A binder for this site on the 50S ribosomal protein L9 from Bacilli has to satisfy several kinds of chemistry at once. Helices and an adjoining loop present small nonpolar side chains and exposed backbone, with lysines, an arginine and acidic residues scattered among them. The problem is to cover the greasy patches while leaving the polar groups with partners or with access to water.

The target sequence: MAKAERLKATLEAVTVELKAKVGADGRVFGSVSSKQVVQGLEKQAGIKIDKRKMTMDPIRSLGVTKVPVKLHHDVEAIFNVHVSEEK

The starting antibody Fv: VH: QVQLQESGPGLVKPSETLSLTCTVSGYSMEKYDSFGWIRQPPGKGLEWIGSILVAGNTYYNPSLKTRVTISVDTSKNQFSLKLSSVTAADTAVYYCARRERLELDDGFYFASAFDIWGQGTMVTVSS VL: QSALTQPPSASGSPGQSVTISCTGTSSDVFGSGHLSWYQQHPGKAPKLMIYEVSERSSGVPDRFSGSKSGNTASLTVSGLQAEDEADYYCSSQFAVLRQVFGGGTKLTVL

This is the structural model for those sequences.
């Protein structure tokens, strides 16, 4: 419980920065997957999460997406993923 | 019994590069481990220099970022500090330290405070 | 200037309680709740006493306690003993693995 609340506070201060190539319509080529988000969180914040506890669809647009993750029975964190254009 | 030990020259000339190595013993560095360098000028307080994730990014104190490089070598179980263009203001005791890794169940890890410190090494910048 | 402000000194007699404050200059320095306290005796490396605002590190006596209210964290040392005479630093991880230390407080046991 106490560790879950502290991880919640940690996660909610994080924005995972990812880059993606965009098409002519301004949408992301393919998508940004949950695997890329988990890997970004590990590399950028040193945080491991259980991907099965994370709820997200593939990200197909630039900007900020809020991603919930269930940490404990009564504890959920929502962290940000910011997808910006890769040149 | 995890131990960290700083090593490197105790005397560096102005304008040269200060170079230190921290050797980690008692376990092998893992993907989620994080380490840092902290310094303390004589009679003054602690100053965070930077932190490194073994399998990830490095973050630096903005006041030092143009002169600092921190790197890790997992095959030697070491991480290092280079501080370029030193002056007398860089005279300090330099500490390496490990961030405690907190685990929530098997599926969640995150870094916490600096729980293990080296004993420190004095570096004097002598004109 | 440090983003965490501590009084430069504090003192107490044996058996008394002393509280050392650590005040952040903005909510983004303090907002994640990742605040720790370190004890440093002269000539020695810092030792982690309190992490995550209020959690005692292994082997730290329960007379050391931490708390936070708003942008101010507090380290309280109760039942003050001679060996508690040391410098005390607060530190905050306020962004992804970025760190700041307070200026330190010299605790004197009278």
């Amino acid at each position: 419980m106490a560790k879950a609340e502290r991880l919640k506070a940690t996660l909610e201060a994080v924005t995972v920065e990812l880059k993606a190539k965009v098409g002519a319509d301004g949408r992301v080529f393919g998508s940004v997957s949950s695997k890329q988000v988990v890997q970004g969180l590990e590399k950028q914040a040193g945080i491991k999460i259980d991907k099965r506890k994370m709820t997200m669809d593939p990200i197909r647009s630039l900007g900020v997406t809020k991603v919930p993750v269930k940490l404990h029975h009564d504890v959920e964190a929502i962290f940000n993923v910011h997808v910006s254009e890769e040149k | 019994q995890v131990q960290l030990q700083e090593s490197g020259p105790g005397l560096v000339k102005p304008s040269e590069t200060l170079s230190l190595t921290c050797t980690v013993s008692g376990y092998s560095m893992e993907k989620y481990d994080s380490f840092g360098w902290i310094r303390q000028p004589p009679g003054k307080g602690l100053e965070w220099i930077g932190s490194i994730l073994v399998a990830g990014n490095t973050y630096y104190n903005p006041s030092l970022k143009t002169r600092v490089t921190i790197s890790v070598d997992t095959s030697k179980n070491q991480f290092s500090l280079k501080l370029s263009s030193v002056t007398a203001a860089d005279t300090a005791v330099y500490y390496c330290a490990r961030r405690e890794r907190l685990e929530l169940d098997d599926g969640f890890y995150f870094a916490s405070a600096f729980d293990i410190w080296g004993q420190g090494t004095m570096v004097t910048v002598s004109s | 200037q440090s983003a965490l402000t501590q009084p430069p000194s504090a003192s107490g007699s044996p058996g008394q309680s002393v509280t050392i404050s650590c005040t952040g200059t903005s909510s983004d320095v303090f907002g994640s709740g990742h605040l720790s306290w370190y004890q440093q005796h002269p000539g020695k490396a810092p030792k982690l006493m309190i992490y995550e605002v209020s959690e005692r590190s292994s082997g730290v006596p329960d007379r050391f306690s931490g708390s936070k209210s708003g942008n101010t964290a507090s380290l309280t040392v109760s039942g003050l003993q001679a060996e508690d005479e040391a410098d005390y630093y607060c530190s905050s991880q306020f962004a992804v693995l970025r760190q700041v230390f307070g200026g330190g407080t010299k605790l004197t046991v009278l």

Residues are numbered sequentially along each chain, not by an antibody numbering scheme. Every structure and outcome here is a computed prediction, with no binding measurement behind it.

At the start, CDR-H3 lies across target L7 and the stretch from K48 to K53. CDR-H1 meets target E42, CDR-H2 follows target K43 to G46, and the VL loops reach target R6, T10 and A45. Each variant makes one substitution in the incumbent, the best design so far, and is compared with it.

The first variant, VH G107S in CDR-H3, ranks level with the starting design. The glycine only grazes target K48, while the serine forms a backbone-to-backbone hydrogen bond with target D50. Elsewhere, VH F108 reaches target V69, but VL E52 loses its hydrogen bond to target R6. The gains and the loss may cancel, and glycine stays.

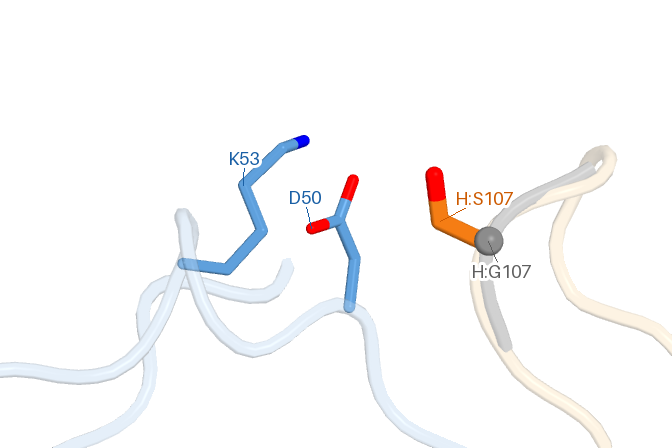
VH G107S beside target D50 and K53, with the old side chain in gray, the new one in orange and target residues in blue. These views use one predicted model apiece and draw its polar contacts as dashes; only those that persist from model to model count as bonds in the text.

VH E103Q, also in CDR-H3, leaves predicted binding about the same. Both glutamate and glutamine merely brush target K3. With no salt bridge to break, removing the negative charge seems to cost little, and the substitution is set aside.

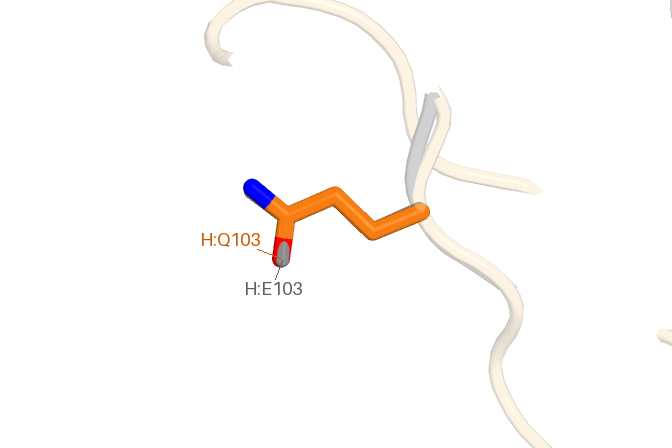
VH E103Q, with no target residue close enough to be drawn.

In CDR-H2, VH N57T is expected neither to help nor to hurt. The asparagine pairs its backbone with that of target K43 and rests against target Q44. Threonine also hydrogen bonds to the K43 backbone and keeps the Q44 contact, so one small polar residue appears able to stand in for another. The incumbent is unchanged.

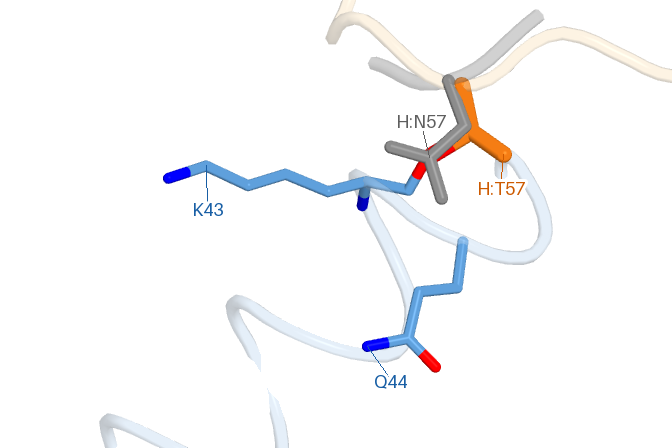
VH N57T with target K43 and Q44.

With VL L97S, in CDR-L3, the design ranks lower. Leucine covers target A45, whereas serine makes no lasting contact with the target. An alanine offers only a methyl group, and a short polar side chain probably lacks both the reach and the nonpolar surface to bury it. Leucine is retained.

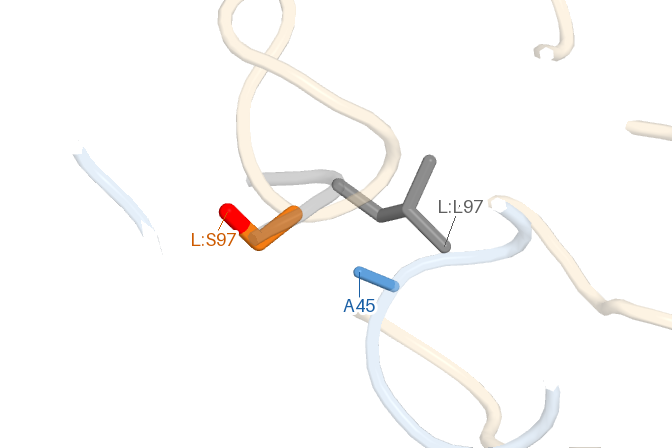
VL L97S near target A45.

Back in CDR-H3, VH A111P makes predicted binding much stronger. The alanine skims target G46, and the proline is only lightly in touch with target A45, G46 and I47. The firmer gains are elsewhere: VH Y59 settles against target Q44, VH F110 meets target R6, and the backbone of VH E103 hydrogen bonds to target K3, although the VL E52 bond to R6 is lost.

Proline's ring restricts backbone rotation, so a plausible explanation is that it holds the loop in a shape that suits the site. This variant becomes the incumbent.

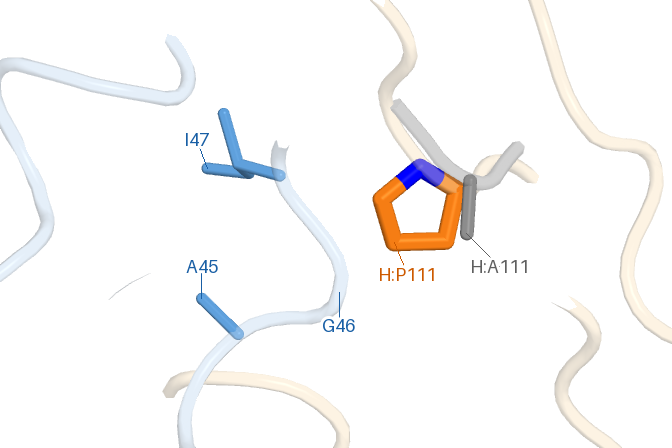
VH A111P with target A45, G46 and I47.

VH Y109S, in the same loop, ranks higher. Tyrosine lies against target K48 and makes a backbone-to-backbone hydrogen bond with it. Serine gives up the packing but keeps the bond, which needs no particular side chain. Meanwhile, VH R101 gains a hydrogen bond to the backbone of target G46, perhaps because removing the ring lets the loop settle differently. Serine joins the proline in the incumbent.

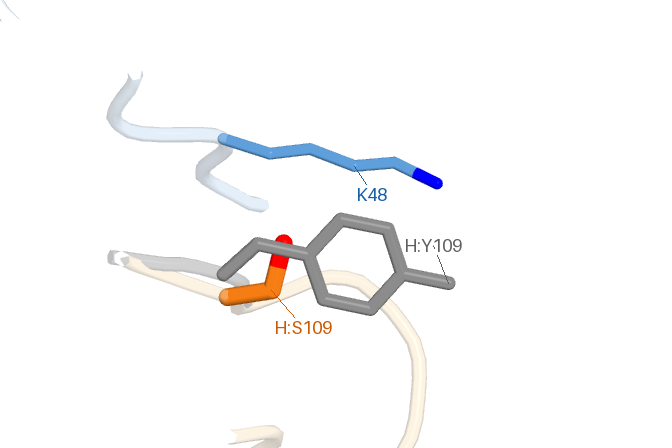
VH Y109S beside target K48.

The ranking hardly moves with VL S32R, in CDR-L1. Serine sits within glancing distance of target R6, A9 and T10, and the longer arginine reaches target A13. It forms no salt bridge, and this modest contact at the rim apparently adds little. It is not carried forward.

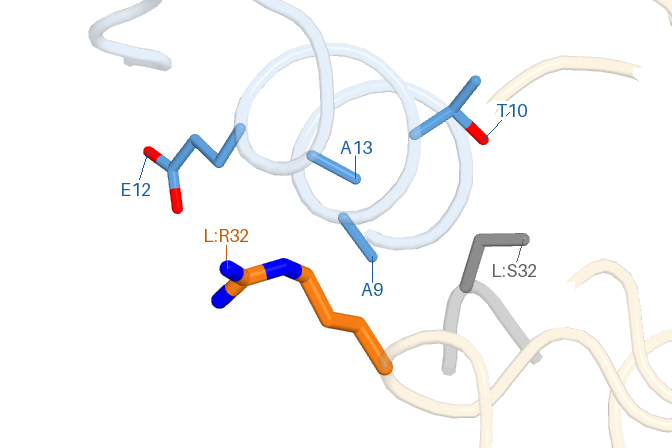
VL S32R with target A9, T10, E12 and A13.

VH F110Y, in CDR-H3, gives much the same predicted binding as the incumbent. Phenylalanine lies against target R6 and L7; tyrosine keeps only L7, while neighbouring VH P111 closes onto target G46. The added hydroxyl finds no hydrogen-bond partner on the target, and phenylalanine stays.

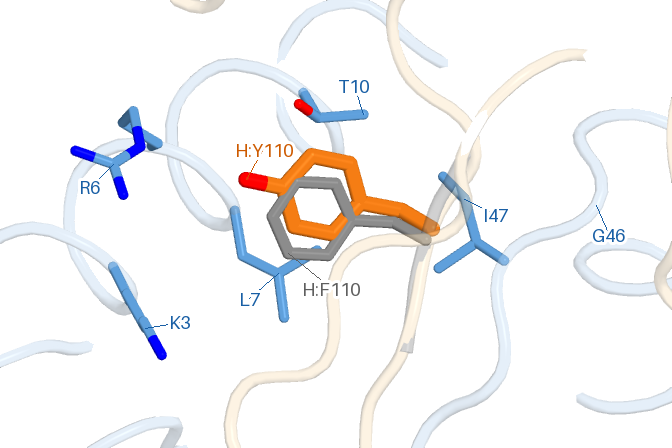
VH F110Y among target residues including R6, L7 and T10.

VH G56A, in CDR-H2, is expected to hurt. The glycine has only a faint contact with target K43, and the alanine has none that persists. The larger change is next door, where VH N57 loses both its backbone hydrogen bond with target K43 and its contact with Q44. Glycine can adopt backbone angles that are costly for other residues, and the loop may need that freedom to position N57. The substitution is dropped.

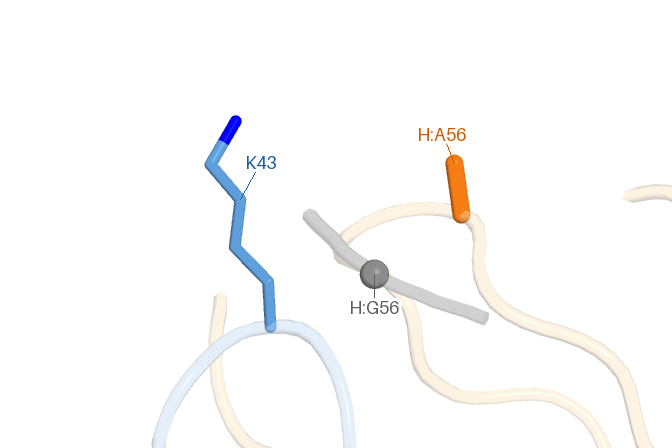
VH G56A near target K43.

Predicted binding is stronger with VH F108M, in CDR-H3. The phenylalanine spreads over target L7, I49, D50, K53, V69 and L71. Methionine keeps to I49, D50 and L71, and elsewhere VH N57 comes to rest against target K43. A flexible, unbranched side chain may fit between the target's isoleucine and leucine more comfortably than a rigid ring, though the contacts alone do not explain the gain. The incumbent now includes methionine.

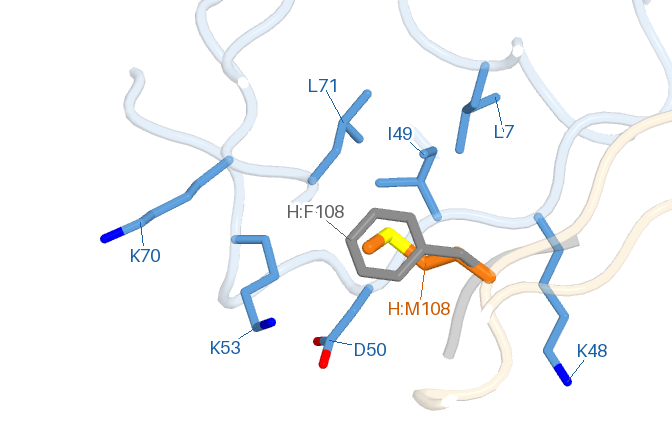
VH F108M among target residues including I49, D50, K53 and L71.

VL S54Y, in CDR-L2, ranks alongside the incumbent. Neither serine nor the much larger tyrosine holds a contact with the target, so the extra aromatic surface seems to go unused. Serine remains.

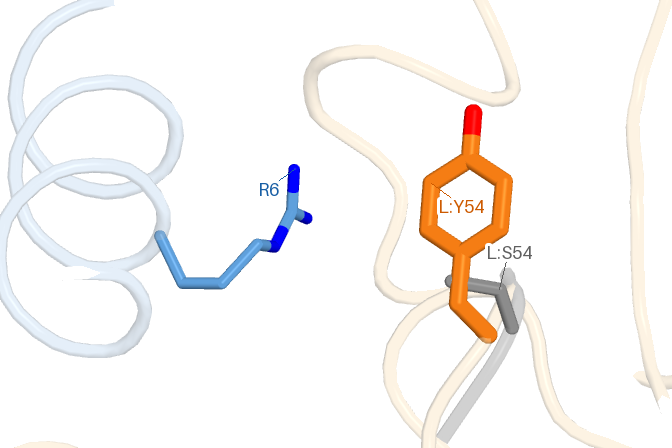
VL S54Y with target R6.

Returning to CDR-H3, VH S109D weakens predicted binding. Aspartate preserves the serine's backbone hydrogen bond with target K48 and adds packing against that lysine, but no salt bridge forms. Elsewhere, VH K31 loses its salt bridge with target E42, VH N57 leaves target K43, and VH L104 leaves target L7.

The new charge may shift the way the binder sits. Tyrosine and aspartate both lean on K48 and both rank below serine, which suggests that this side chain is best kept small and neutral. The incumbent keeps serine.

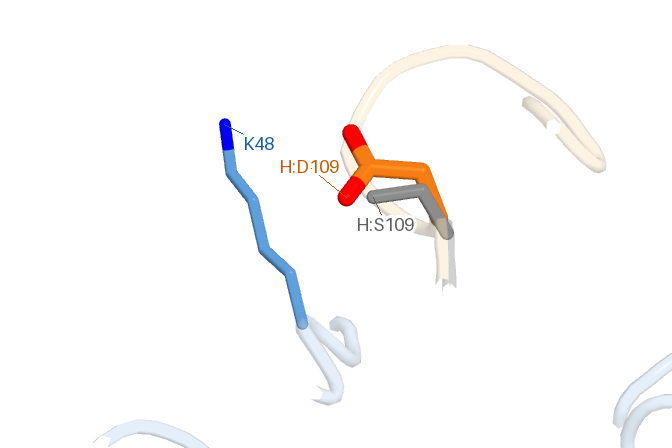
VH S109D beside target K48.

VH N57D, in CDR-H2, makes no clear difference to the ranking. Aspartate retains the asparagine's backbone hydrogen bond and packing with target K43, then adds a salt bridge to that lysine and a contact with target Q44. Surface salt bridges often barely repay the cost of taking their charges away from water, which may be the case here. Asparagine is kept.

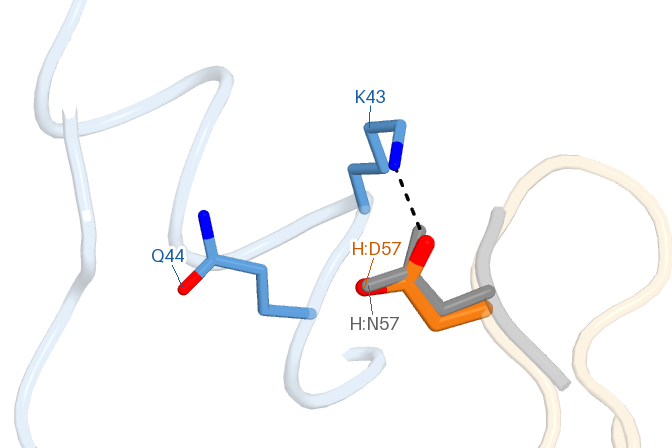
VH N57D with target K43 and Q44.

For VL V96P, in CDR-L3, predicted binding is essentially unchanged. Valine and proline both sit against target V14 and A45, while VH L53 trades target A45 for K43. Either compact nonpolar residue seems able to cover this patch, and valine stays.

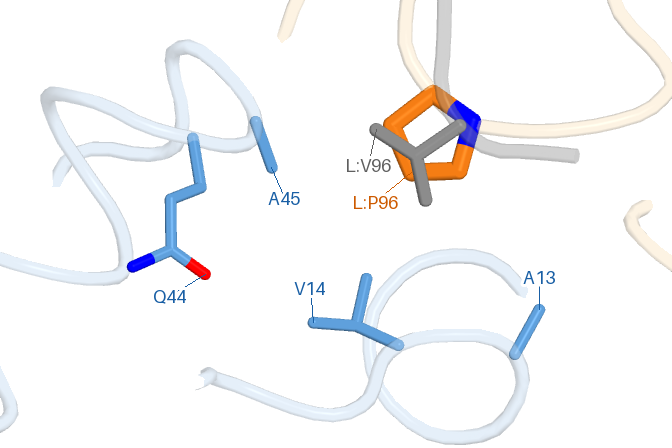
VL V96P with target A13, V14, Q44 and A45.

VH F110D, in CDR-H3, ranks lower. Where phenylalanine meets target R6 and L7, aspartate touches L7 and T10 and hydrogen bonds to T10. Some packing is gained elsewhere, but hydrogen bonds disappear between VH Y32 and target E42 and between VH E103 and target K3. A short, charged side chain is probably a poor substitute for a ring next to leucine, and the incumbent stands.

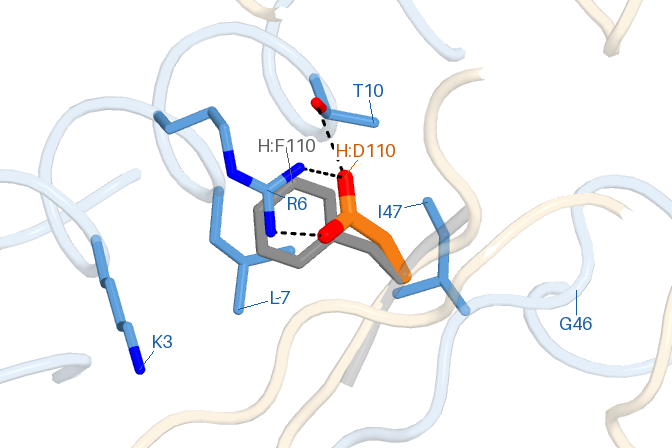
VH F110D among target residues including R6, L7 and T10.

VH F110E leaves predicted binding close to that of the incumbent. Like aspartate, glutamate exchanges target R6 for packing and a hydrogen bond with T10, and the bond from VH Y32 to target E42 is again lost. However, it also hydrogen bonds to the backbone of target L7, and the VH E103 bond to target K3 survives. The extra methylene may let the carboxylate reach better partners, so charge alone cannot account for the aspartate result. Phenylalanine is retained.

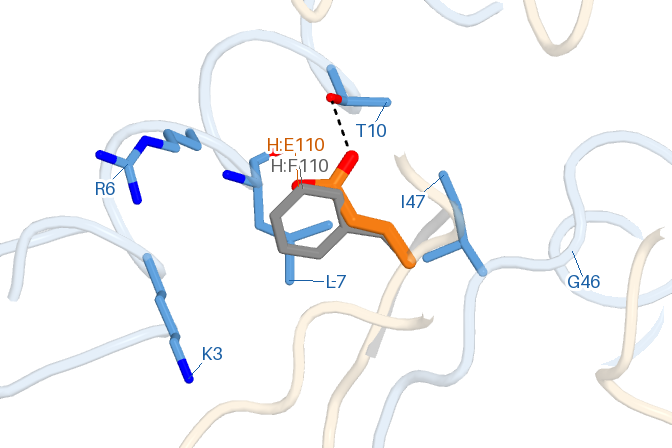
VH F110E among target residues including R6, L7 and T10.

The best design overall carries VH F108M+Y109S+A111P, all in CDR-H3. It ranks far higher than the start, and its interface is predicted with confidence.

Its sequence: VH: QVQLQESGPGLVKPSETLSLTCTVSGYSMEKYDSFGWIRQPPGKGLEWIGSILVAGNTYYNPSLKTRVTISVDTSKNQFSLKLSSVTAADTAVYYCARRERLELDDGMSFPSAFDIWGQGTMVTVSS VL: QSALTQPPSASGSPGQSVTISCTGTSSDVFGSGHLSWYQQHPGKAPKLMIYEVSERSSGVPDRFSGSKSGNTASLTVSGLQAEDEADYYCSSQFAVLRQVFGGGTKLTVL

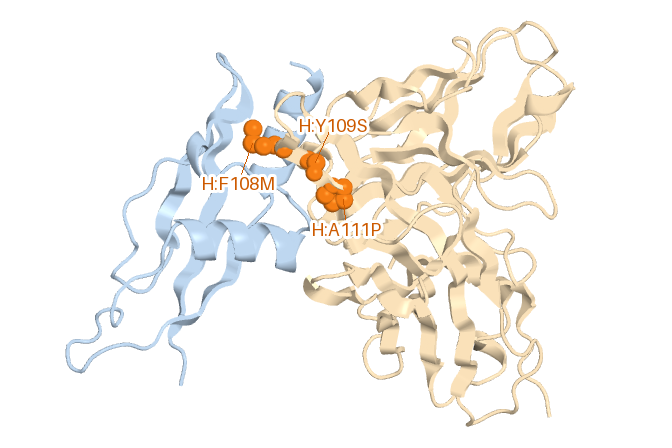
The final complex, with the target in pale blue, the binder in pale orange and the side chains that differ from the start as orange spheres.

For this target, the predictions favor a CDR-H3 that fits closely along the loop from target G46 to D50. That means proline at VH 111, a small neutral residue at VH 109 whose backbone pairs with target K48, and flexible, nonpolar methionine at VH 108 against target I49 and L71. VH 110 needs enough reach beside target L7, with phenylalanine, tyrosine and glutamate ranking alike.

Around that loop, they favor leucine at VL 97 over target A45, a compact nonpolar residue at VL 96, and glycine at VH 56, followed by a small polar residue at VH 57 that bonds to the backbone of target K43. The final model also has VH K31 and Y32 engaging target E42, VH D106 paired with target K53, and VL H34 bonded to target T10, though none of these positions is varied.

The substitutions to avoid, as modelled, are aspartate at VH 109 or 110, alanine at VH 56 and serine at VL 97. Extra bulk at the rim and an added surface salt bridge bring no clear predicted benefit; what this site appears to reward is loop shape, backbone hydrogen bonding and well-fitted nonpolar contact.